# Reading a Binding Surface: A Three-Helix Minibinder on the Enzyme TsaE

## The starting complex

The target was TsaE, the tRNA threonylcarbamoyladenosine biosynthesis protein from a Clostridiales bacterium, which belongs to the machinery that makes a conserved tRNA modification. The binder was a minibinder of 85 residues. No structure or ranking described here was measured at the bench; all of them, including every verdict on binding, came out of computer models.

Target sequence: MRNNTLEKTMQTVLTADEKETELVGRKLGEKLRGGEVIALDGDLGAGKTIFTKGIAQGLGISAQILSPTFNIVREYAGRLKLYHFDFYRLSEAEELREIGFAEYLQPDAVVVIEWAELFPEVLPQQRISVHISYQKENETGRELLLCGEETFLENNL

Starting binder sequence: SSLERLNELDEEFSKLFFKYYPEPDPEVYREKAKEFEAAGFGEDGEFVNNEKFKVSPEDRKKFSQLKKEMKKTQRERRKELKAAQ

Predicted complex (target, then binder):
């Protein structure tokens, strides 16, 4: 039974460096079942691609994870398909429609989106949101604010 | 596969773009890439705005060829995704 009052869980995770940020991504990736959309936001250079590398590790992907440059999406195969989007250079949501963004939302796939906040109108209501920001006194540290269903955000992140 | 071909095309396009805009700051690089995409190409993928971007005649042809092939491959990939549903 699903109802409109299902509680979303928010969790804050502090990481000391890139390795820890990557590890949080890996732990999240290990829990994914397919059909999830993960919206990454945060400061420029904060670690969205590092977190995505972690997610890919949790999916068993050994390929190098690169943020798309002139494509809008890169595709990887692990225990689930991973579609890695970066919305940064898009001018309009129509560009996403032209490449068939909605067709990437498949039950055997995970969609990870950097700069997702630029086009919130294309995002499904049910999604995992991760906001990555700098820590005040630790240049390599990050603050990760994760929001989504309780099953993905339990205390073992 | 169309997946692998898209990745190869993106890499080739990026190398050629970097030849003209070797920007080490990722923020500035992304802004230049966005501008180049929006203003440099016509609807059919032909490179059209050399006044602004000063690309050699040889490289204009290469950019056009890459962009057109990327558009074709993207359409092919979308069809594959629909067929898998």
């Amino acid at each position: 039974m699903r109802n409109n009052t299902l509680e979303k869980t928010m969790q804050t995770v502090l990481t000391a460096d890139e390795k820890e940020t990557e590890l949080v991504g890996r732990k999240l990736g290990e829990k994914l079942r397919g059909g999830e959309v993960i919206a990454l936001d945060g400061d420029l250079g904060a670690g969205k691609t590092i977190f995505t590398k972690g997610i890919a590790q949790g999916l068993g992907i050994s390929a190098q994870i690169l943020s798309p440059t002139f494509n809008i999406v890169r595709e990887y195969a692990g225990r689930l398909k991973l579609y890695h989007f970066d919305f940064y250079r898009l001018s309009e949501a129509e560009e996403l429609r032209e490449i068939g963004f909605a067709e990437y939302l498949q039950p055997d796939a995970v969609v990870v989106i950097e700069w997702a906040e630029l086009f919130p109108e294309v995002l499904p209501q049910q999604r995992i949101s991760v906001h990555i920001s700098y820590q005040k006194e630790n240049e390599t540290g990050r603050e990760l604010l994760l929001c989504g269903e309780e099953t993905f955000l339990e205390n073992n992140l | 596969s169309s997946l692998e071909r898209l990745n190869e095309l993106d890499e080739e396009f990026s190398k050629l773009f970097f030849k003209y805009y070797p920007e080490p700051d990722p923020e500035v690089y992304r802004e230049k890439a966005k501008e180049f995409e929006a203003a440099g190409f016509g609807e059919d993928g032909e490179f059209v705005n050399n006044e602004k971007f000063k690309v050699s005649p040889e490289d204009r042809k290469k950019f056009s060829q890459l962009k057109k092939e990327m558009k074709k491959t993207q359409r092919e990939r979308r069809k594959e995704l629909k067929a898998a549903q």

The binder placed three helices against the target. Helix 1 ran along a strand and loop of the target, with Asp10 hydrogen-bonded to the backbone of Phe70 and Asn71 and salt-bridged to the target's Arg74. Phe13, Ser14 and Phe17 of the same helix lay against the target's Phe70, a large aromatic side chain that was also touched by Ala33 and Glu37 from helix 2 and Met70 from helix 3. Helix 2 added charged contacts: Arg30 with the target's Asp86 and Glu114, and Glu37 with its Arg89. Helix 3 reached the far side, where Arg77 paired with the target's Glu75, Arg78 hydrogen-bonded to the backbone of Arg97, and Leu81 and Lys82 rested near Glu103.

In each round, one or two changes were made to the best design so far, the parent sequence, and the result was compared with it. A change was carried forward only if the new design was predicted to bind better.

## Asp10, Asn71 and Arg74

The first round combined Asp10→His/Arg78→Glu. Summary for the pair: a severe setback, by prediction. In the parent sequence, Asp10 held the backbone of the target's Phe70 and Asn71 and paired with Arg74, while Arg78 bonded to the backbone of Arg97 and lay on Ile99 and Gly100. The double variant gave no reliable model of the complex, so its new contacts cannot be described. A plausible reason is charge: histidine is a poor substitute for an acid facing Arg74, and glutamate reverses the charge at position 78, close to the target's own acids. The round does not show which change cost more.

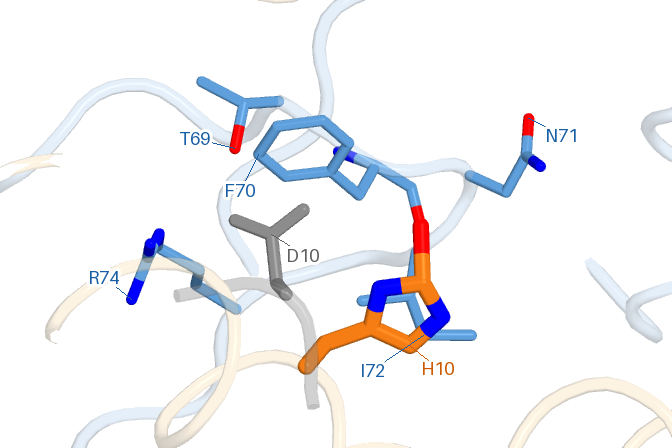
Asp10→His in close-up, with the old side chain gray, the new one orange and target residues Thr69, Phe70, Asn71, Ile72 and Arg74 blue. Here and below, any dashes link polar atoms that lie close in one sampled model; the description keeps to bonds found in a majority of the models.

The second round paired Leu6→Ile/Asp10→Phe. Applied to this binder, the two changes were predicted to yield a looser binder of the target. Leu6 sat beside the target's Asn71, making a hydrogen bond through its own backbone, and Asp10 again supplied the bonds to Phe70 and Asn71 and the salt bridge to Arg74. Here too the model of the variant was too uncertain to read. Phenylalanine has no charge to offer Arg74, which probably counted against it, but the share owed to isoleucine stayed unknown.

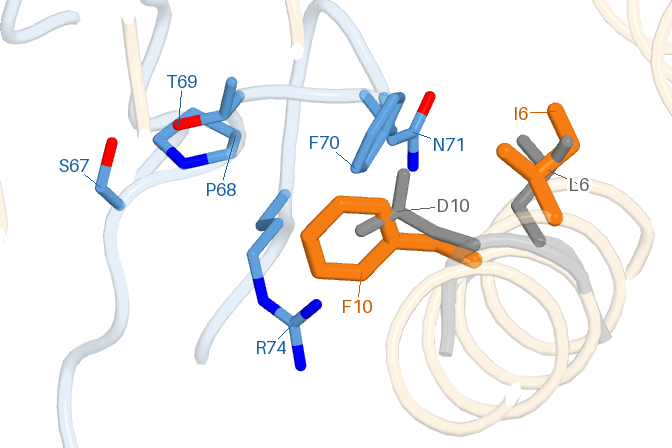
Asp10→Phe and Leu6→Ile in close-up, with target residues Ser67, Pro68, Thr69, Phe70, Asn71 and Arg74.

## The flanks at Glu75 and Arg89

The third round changed Arg77→Tyr, on helix 3. The likely effect was that binding got neither stronger nor weaker, according to the prediction. Arg77 had formed a salt bridge with the target's Glu75. Tyrosine gave that up, but hydrogen-bonded to the target's Tyr83 and lay against its Tyr104, while neighboring Arg78 came into contact with Glu103. One set of contacts seems to have paid for the other. The parent sequence kept Arg77.

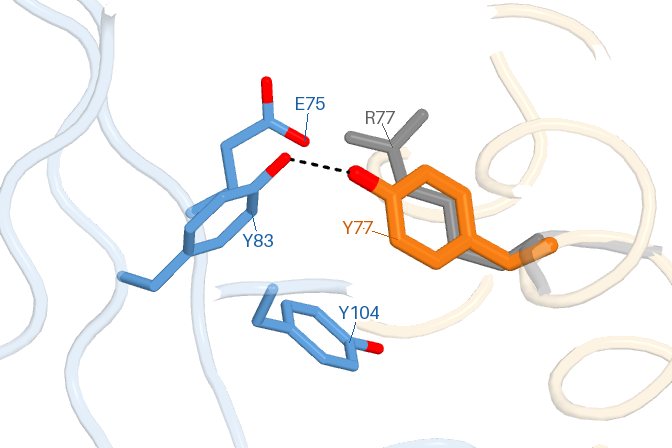
Arg77→Tyr in close-up, with target residues Glu75, Tyr83 and Tyr104.

The fourth round changed Lys34→Asn, on helix 2. Summary: a setback, as modelled. Lys34 had lain along the target's Arg89. Since both residues are positively charged, the value of this contact presumably came from the long lysine chain rather than from charge pairing. Asparagine is much shorter and may not have covered the same ground, though no trustworthy pose was available to confirm it.

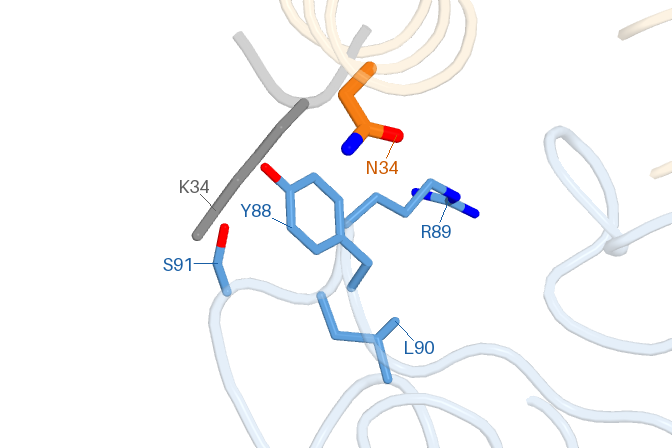
Lys34→Asn in close-up, with target residues Tyr88, Arg89, Leu90 and Ser91.

## Around Phe70

The fifth round changed Phe13→Met, on helix 1. Applied to this binder, it was predicted to yield a tighter binder of the target. Both side chains rested on the target's Phe70, so the direct contact was preserved in kind. Around it, the binder's Phe63 gained contact with Phe70, Ser14 lost its own, and Glu27 hydrogen-bonded to the backbone of Gly45. Methionine is slimmer and more flexible than phenylalanine, which may have let the residues around Phe70 settle better. Met13 was carried forward into the parent sequence.

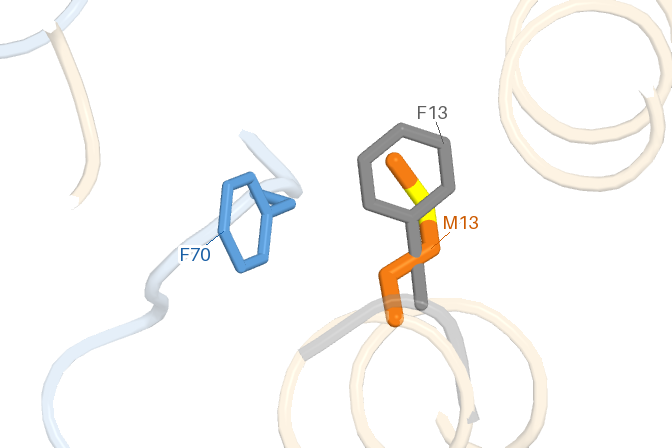
Phe13→Met in close-up, with target residue Phe70.

The sixth round changed Glu37→Asn, on helix 2. The likely effect was that binding got weaker, in the model's estimate. Glu37 had touched the target's Phe70 and formed a salt bridge with its Arg89. Asparagine kept the first contact and lost the second. Nearby, Arg30 moved from the target's Tyr88 to Ser67, Glu31 took up contact with Tyr88, and Phe63 came away from Phe70. The missing negative charge opposite Arg89 is the simplest explanation.

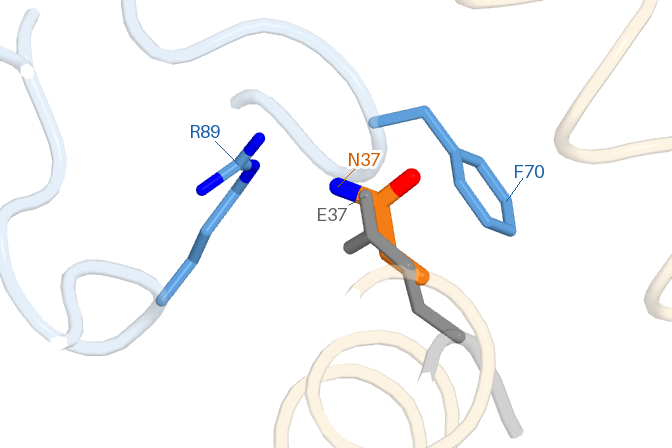
Glu37→Asn in close-up, with target residues Phe70 and Arg89.

The seventh round changed Leu6→Ala, on helix 1. Summary: a neutral change, by prediction. In the current parent sequence, Leu6 only grazed the target's Asn71, and alanine did the same. The one other difference was a new contact between Glu31 and Tyr88. With so little touching the target, the larger leucine side chain probably had little to lose. Leu6 stayed.

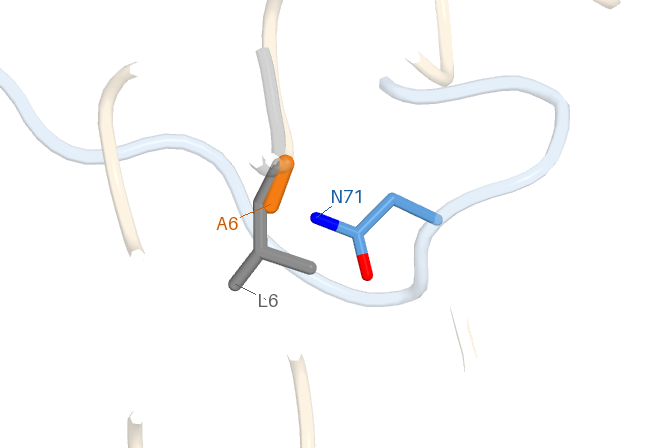
Leu6→Ala in close-up, with target residue Asn71.

The eighth round changed Ala33→Ile, on helix 2. Applied to this binder, it was predicted to yield a binder equivalent to the parent sequence. Ala33 touched the target's Phe70; isoleucine touched both Phe70 and Thr69. Asp10 and Ser14 also gained hydrogen bonds to Thr69, but Phe63 lost its contact with Phe70. The added bulk apparently bought contacts in one place at some expense in another. Ala33 was retained.

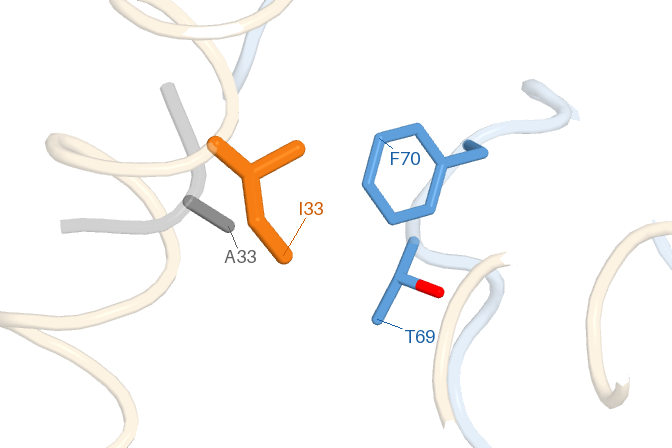
Ala33→Ile in close-up, with target residues Thr69 and Phe70.

## From Glu75 back across the center

The ninth round changed Leu3→Met, near the start of helix 1. The likely effect was that binding got stronger, as computed. Both leucine and methionine lay against the target's Glu75, and Arg77 on helix 3 gained a packing contact with that same residue. Methionine's longer, more flexible chain may have suited this edge, but the contacts differ too little to explain the gain with confidence. The parent sequence now carried Met3 as well as Met13.

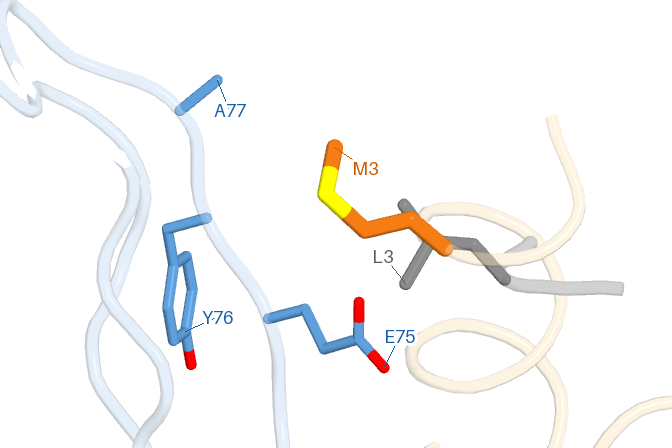
Leu3→Met in close-up, with target residues Glu75, Tyr76 and Ala77.

The tenth round combined Phe17→Leu/Met70→Val. Summary for the pair: a setback, in the prediction. Leucine at 17 still touched the target's Phe70. Met70 had covered both Phe70 and Asn71, whereas valine made only marginal contact with Asn71. Glu37 and Phe63 also lost contact with Phe70, and Gln74 lost a hydrogen bond to Asn71; a backbone bond from Leu6 to Asn71 and a contact between Glu31 and Tyr88 were gained. Both replacements were smaller, so poorer coverage of Phe70 is a reasonable inference, but the blame cannot be divided.

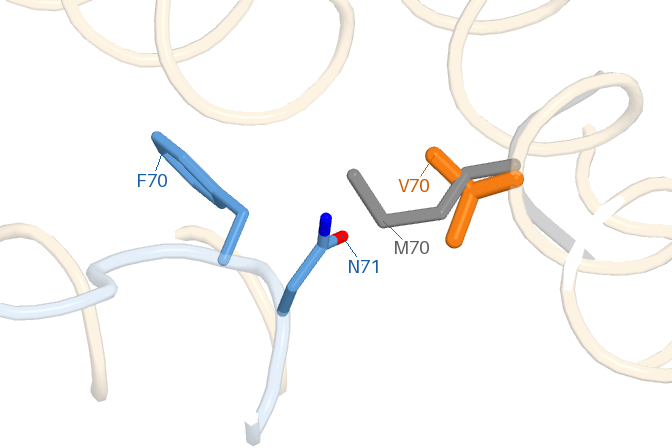
Met70→Val in close-up, with target residues Phe70 and Asn71.

The eleventh round changed Asp10→Glu, on helix 1. Applied to this binder, it was predicted to yield a looser binder. Glutamate kept the hydrogen bonds to the backbone of the target's Thr69, Phe70 and Asn71, but not the salt bridge to Arg74 or the contact with Pro68. Asn7 also lost touch with Arg74, and Arg77 its packing on Glu75. Since the two acids carry the same charge, the extra length of glutamate was probably what fitted badly.

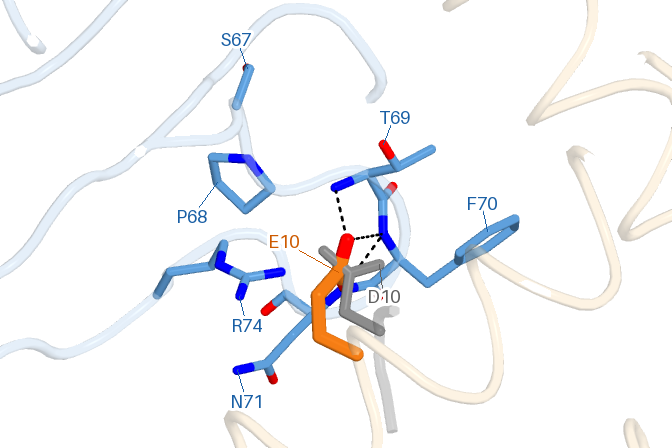
Asp10→Glu in close-up, with target residues Ser67, Pro68, Thr69, Phe70, Asn71 and Arg74.

The twelfth round changed Glu37→Gln, on helix 2. The likely effect was that binding got weaker, again by prediction. Glutamine is nearly the same size as glutamate but uncharged. It still rested on the target's Phe70, while the salt bridge to Arg89 disappeared. With size almost constant, the loss of charge is the likeliest reason, and the same reading fits the asparagine variant.

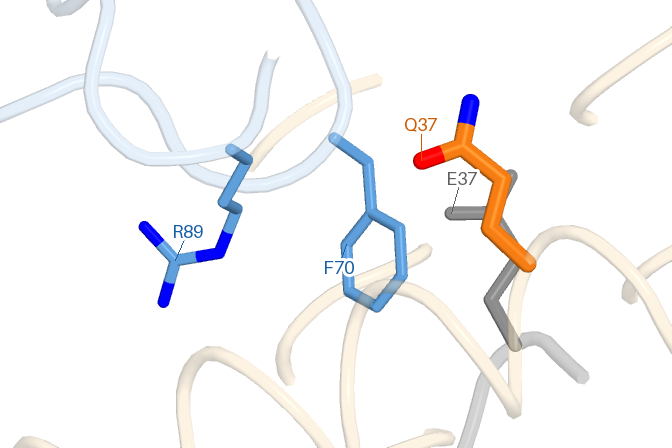
Glu37→Gln in close-up, with target residues Phe70 and Arg89.

The thirteenth round combined Met70→Gln/Arg77→Tyr. Summary for the pair: a setback, according to the model. Glutamine exchanged methionine's packing on the target's Phe70 and Asn71 for hydrogen bonds to the Phe70 backbone and to Asn71. Tyrosine at 77 bonded to Glu75 and Tyr83 and lay on Tyr104. There were further gains, from Leu6, Gln74 and Arg78, but Asn7 lost its contacts with Arg74 and Glu75, and Asp10 its packing on Arg74. Because Arg77→Tyr alone had been neutral in an earlier parent sequence, suspicion falls on placing a polar side chain beside Phe70, without proving it.

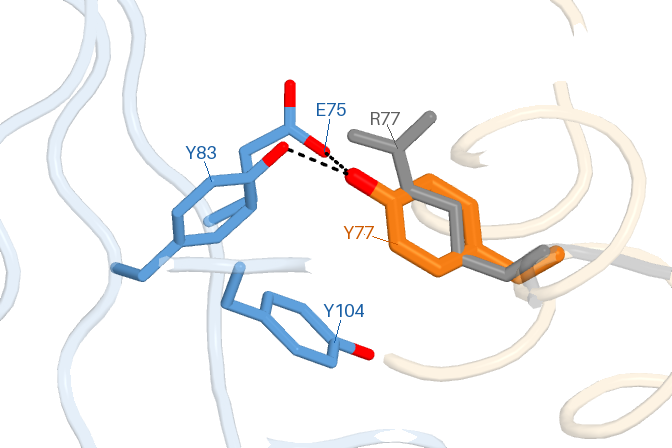
Arg77→Tyr in close-up, with target residues Glu75, Tyr83 and Tyr104.

## The Leu44 loop, Phe70 and the outer rim

The fourteenth round changed Glu27→His, in the loop before helix 2. Applied to this binder, it was predicted to yield a looser binder of the target. Both side chains lay against the target's Leu44. Lys34 gained contact with Tyr88, and Arg77 lost its packing on Glu75. These shifts do not account clearly for the result; the loss of glutamate's negative charge is one possibility.

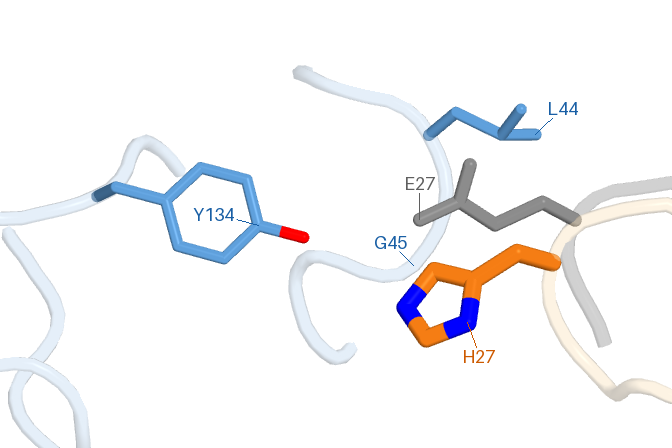
Glu27→His in close-up, with target residues Leu44, Gly45 and Tyr134.

The fifteenth round combined Glu11→Asp/Ser14→Ile, both on helix 1. The likely effect was that binding got stronger, as predicted. Glu11 and Ser14 had made only marginal contact with the target. Aspartate at 11 formed a salt bridge with Arg74, and isoleucine at 14 packed against Thr69 and Phe70. On helix 3, Arg78 gained a salt bridge with Glu103 and Leu81 a backbone hydrogen bond to Gln106, while Asp10 lost some packing on Arg74. An acid near an arginine and a greasy side chain near an aromatic ring are both sensible matches, but the round does not separate them. Asp11 and Ile14 joined the parent sequence.

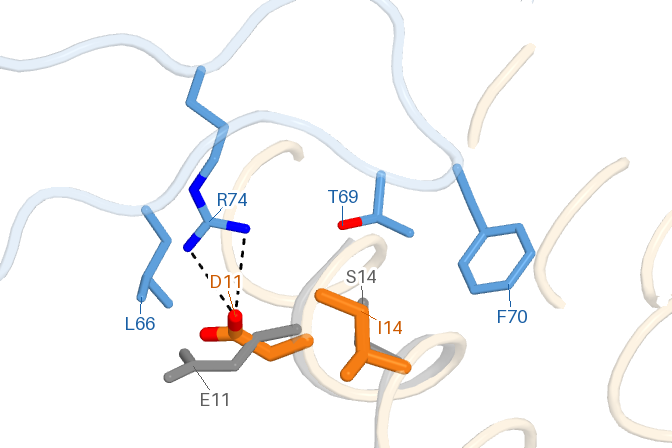
Ser14→Ile and Glu11→Asp in close-up, with target residues Leu66, Thr69, Phe70 and Arg74.

The sixteenth round changed Phe63→Trp, on helix 3. Summary: a neutral change, by prediction. Either aromatic side chain rested on the target's Phe70. Asp10 gained contact with Phe70 and Met70 lost it. Tryptophan preserved the aromatic character of the position, and its greater size brought no evident advantage. Phe63 was kept.

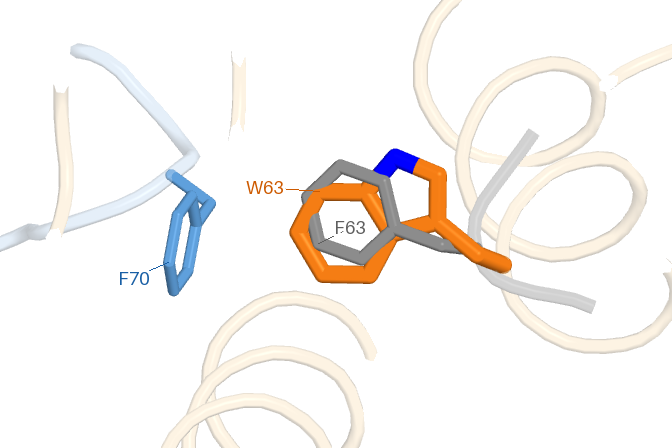
Phe63→Trp in close-up, with target residue Phe70.

The seventeenth round combined Arg30→Lys/Arg77→Asn. Applied to this binder, the pair was predicted to yield a binder equivalent to the parent sequence. Lysine at 30 kept the hydrogen bond to the target's Ser67 and the salt bridges to Asp86 and Glu114, as its positive charge would allow. Asparagine at 77 gave up the salt bridge to Glu75 and the bond to Tyr83, but bonded to Tyr104 and removed a positive charge from near the target's Lys81. Met3 gained contacts with Val73 and Arg74, while Leu81 lost its bond to Gln106. Neither change was carried forward.

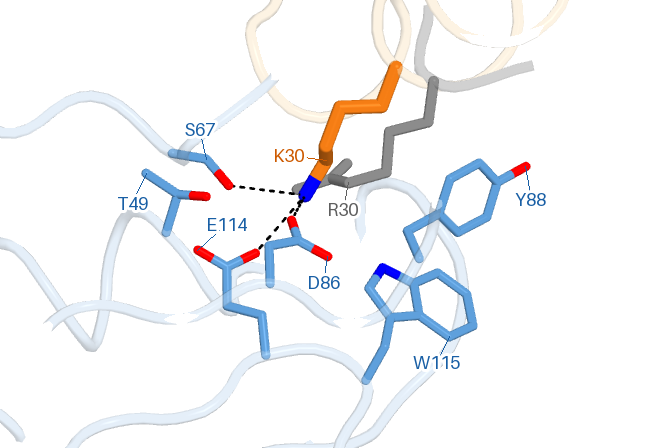
Arg30→Lys in close-up, with target residues Thr49, Ser67, Asp86, Tyr88, Glu114 and Trp115.

The eighteenth round combined Glu27→Asp/Arg77→Asn. The likely effect was that binding got neither stronger nor weaker, in the model's judgment. Aspartate at 27 touched the target's Leu44 and Gly45 and hydrogen-bonded to the Gly45 backbone, but placed its negative charge near that of Glu114. Asparagine at 77 made the same exchange as in the previous round. Met3 gained contact with Arg74, and Leu81 again lost its bond to Gln106. Gains and losses appear to have balanced, and the parent sequence stood.

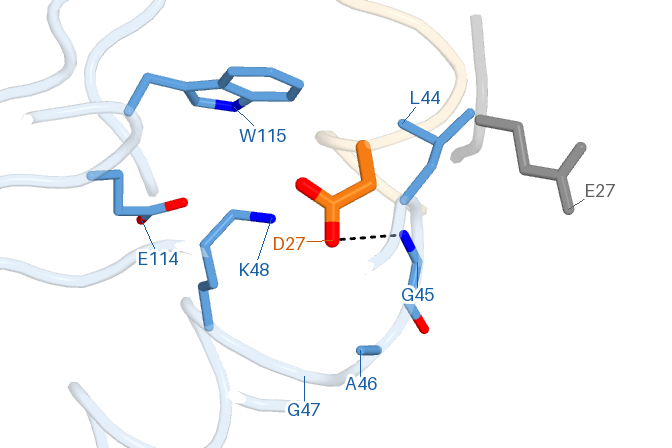
Glu27→Asp in close-up, the old binder laid onto the new pose, with target residues Leu44, Gly45, Ala46, Gly47, Lys48, Glu114 and Trp115.

The best design overall was therefore the one from the fifteenth round, which differs from the start by Leu3→Met, Glu11→Asp, Phe13→Met and Ser14→Ile. It was predicted to bind far better than the starting design.

Final binder sequence: SSMERLNELDDEMIKLFFKYYPEPDPEVYREKAKEFEAAGFGEDGEFVNNEKFKVSPEDRKKFSQLKKEMKKTQRERRKELKAAQ

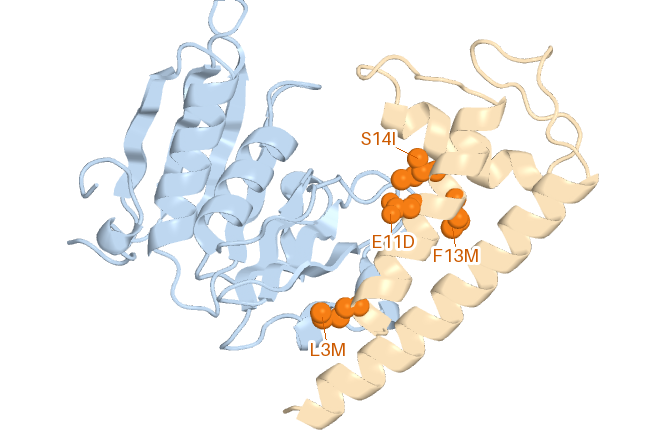
The whole final complex, with the target pale blue, the binder pale orange and the side chains that differ from the start shown as orange spheres.

## What this surface wants from a binder

The predictions favor a binder that covers the target's Phe70 with mostly nonpolar side chains and surrounds it with well-placed charges. Methionine was preferred to phenylalanine at position 13. At position 70 methionine is the safest choice, since valine and glutamine both appeared in weaker designs, though each had a partner change. Positions 33 and 63 were more forgiving: alanine or isoleucine served at the first, phenylalanine or tryptophan at the second. Isoleucine at 14 looks favorable, but was only tried together with aspartate at 11.

The clearest demands concern acids. Position 10 wants aspartate, facing Arg74 and the backbone beside Phe70; glutamate alone was worse, and histidine and phenylalanine failed in combinations. Position 37 wants glutamate, because both uncharged replacements lost the pairing with Arg89 and were predicted to bind less well.

At the edges, methionine was preferred to leucine at position 3, and lysine to asparagine at 34. Position 30 appears to need a positive charge facing Asp86 and Glu114, as lysine was tolerated there in a pair. Position 77 accepted tyrosine alone and asparagine in pairs, and position 6 accepted alanine. At 27, histidine is best avoided, while aspartate was tolerated in a pair. Reversing the charge at 78 is also unwise on present evidence, though it was tested only alongside a change at Asp10.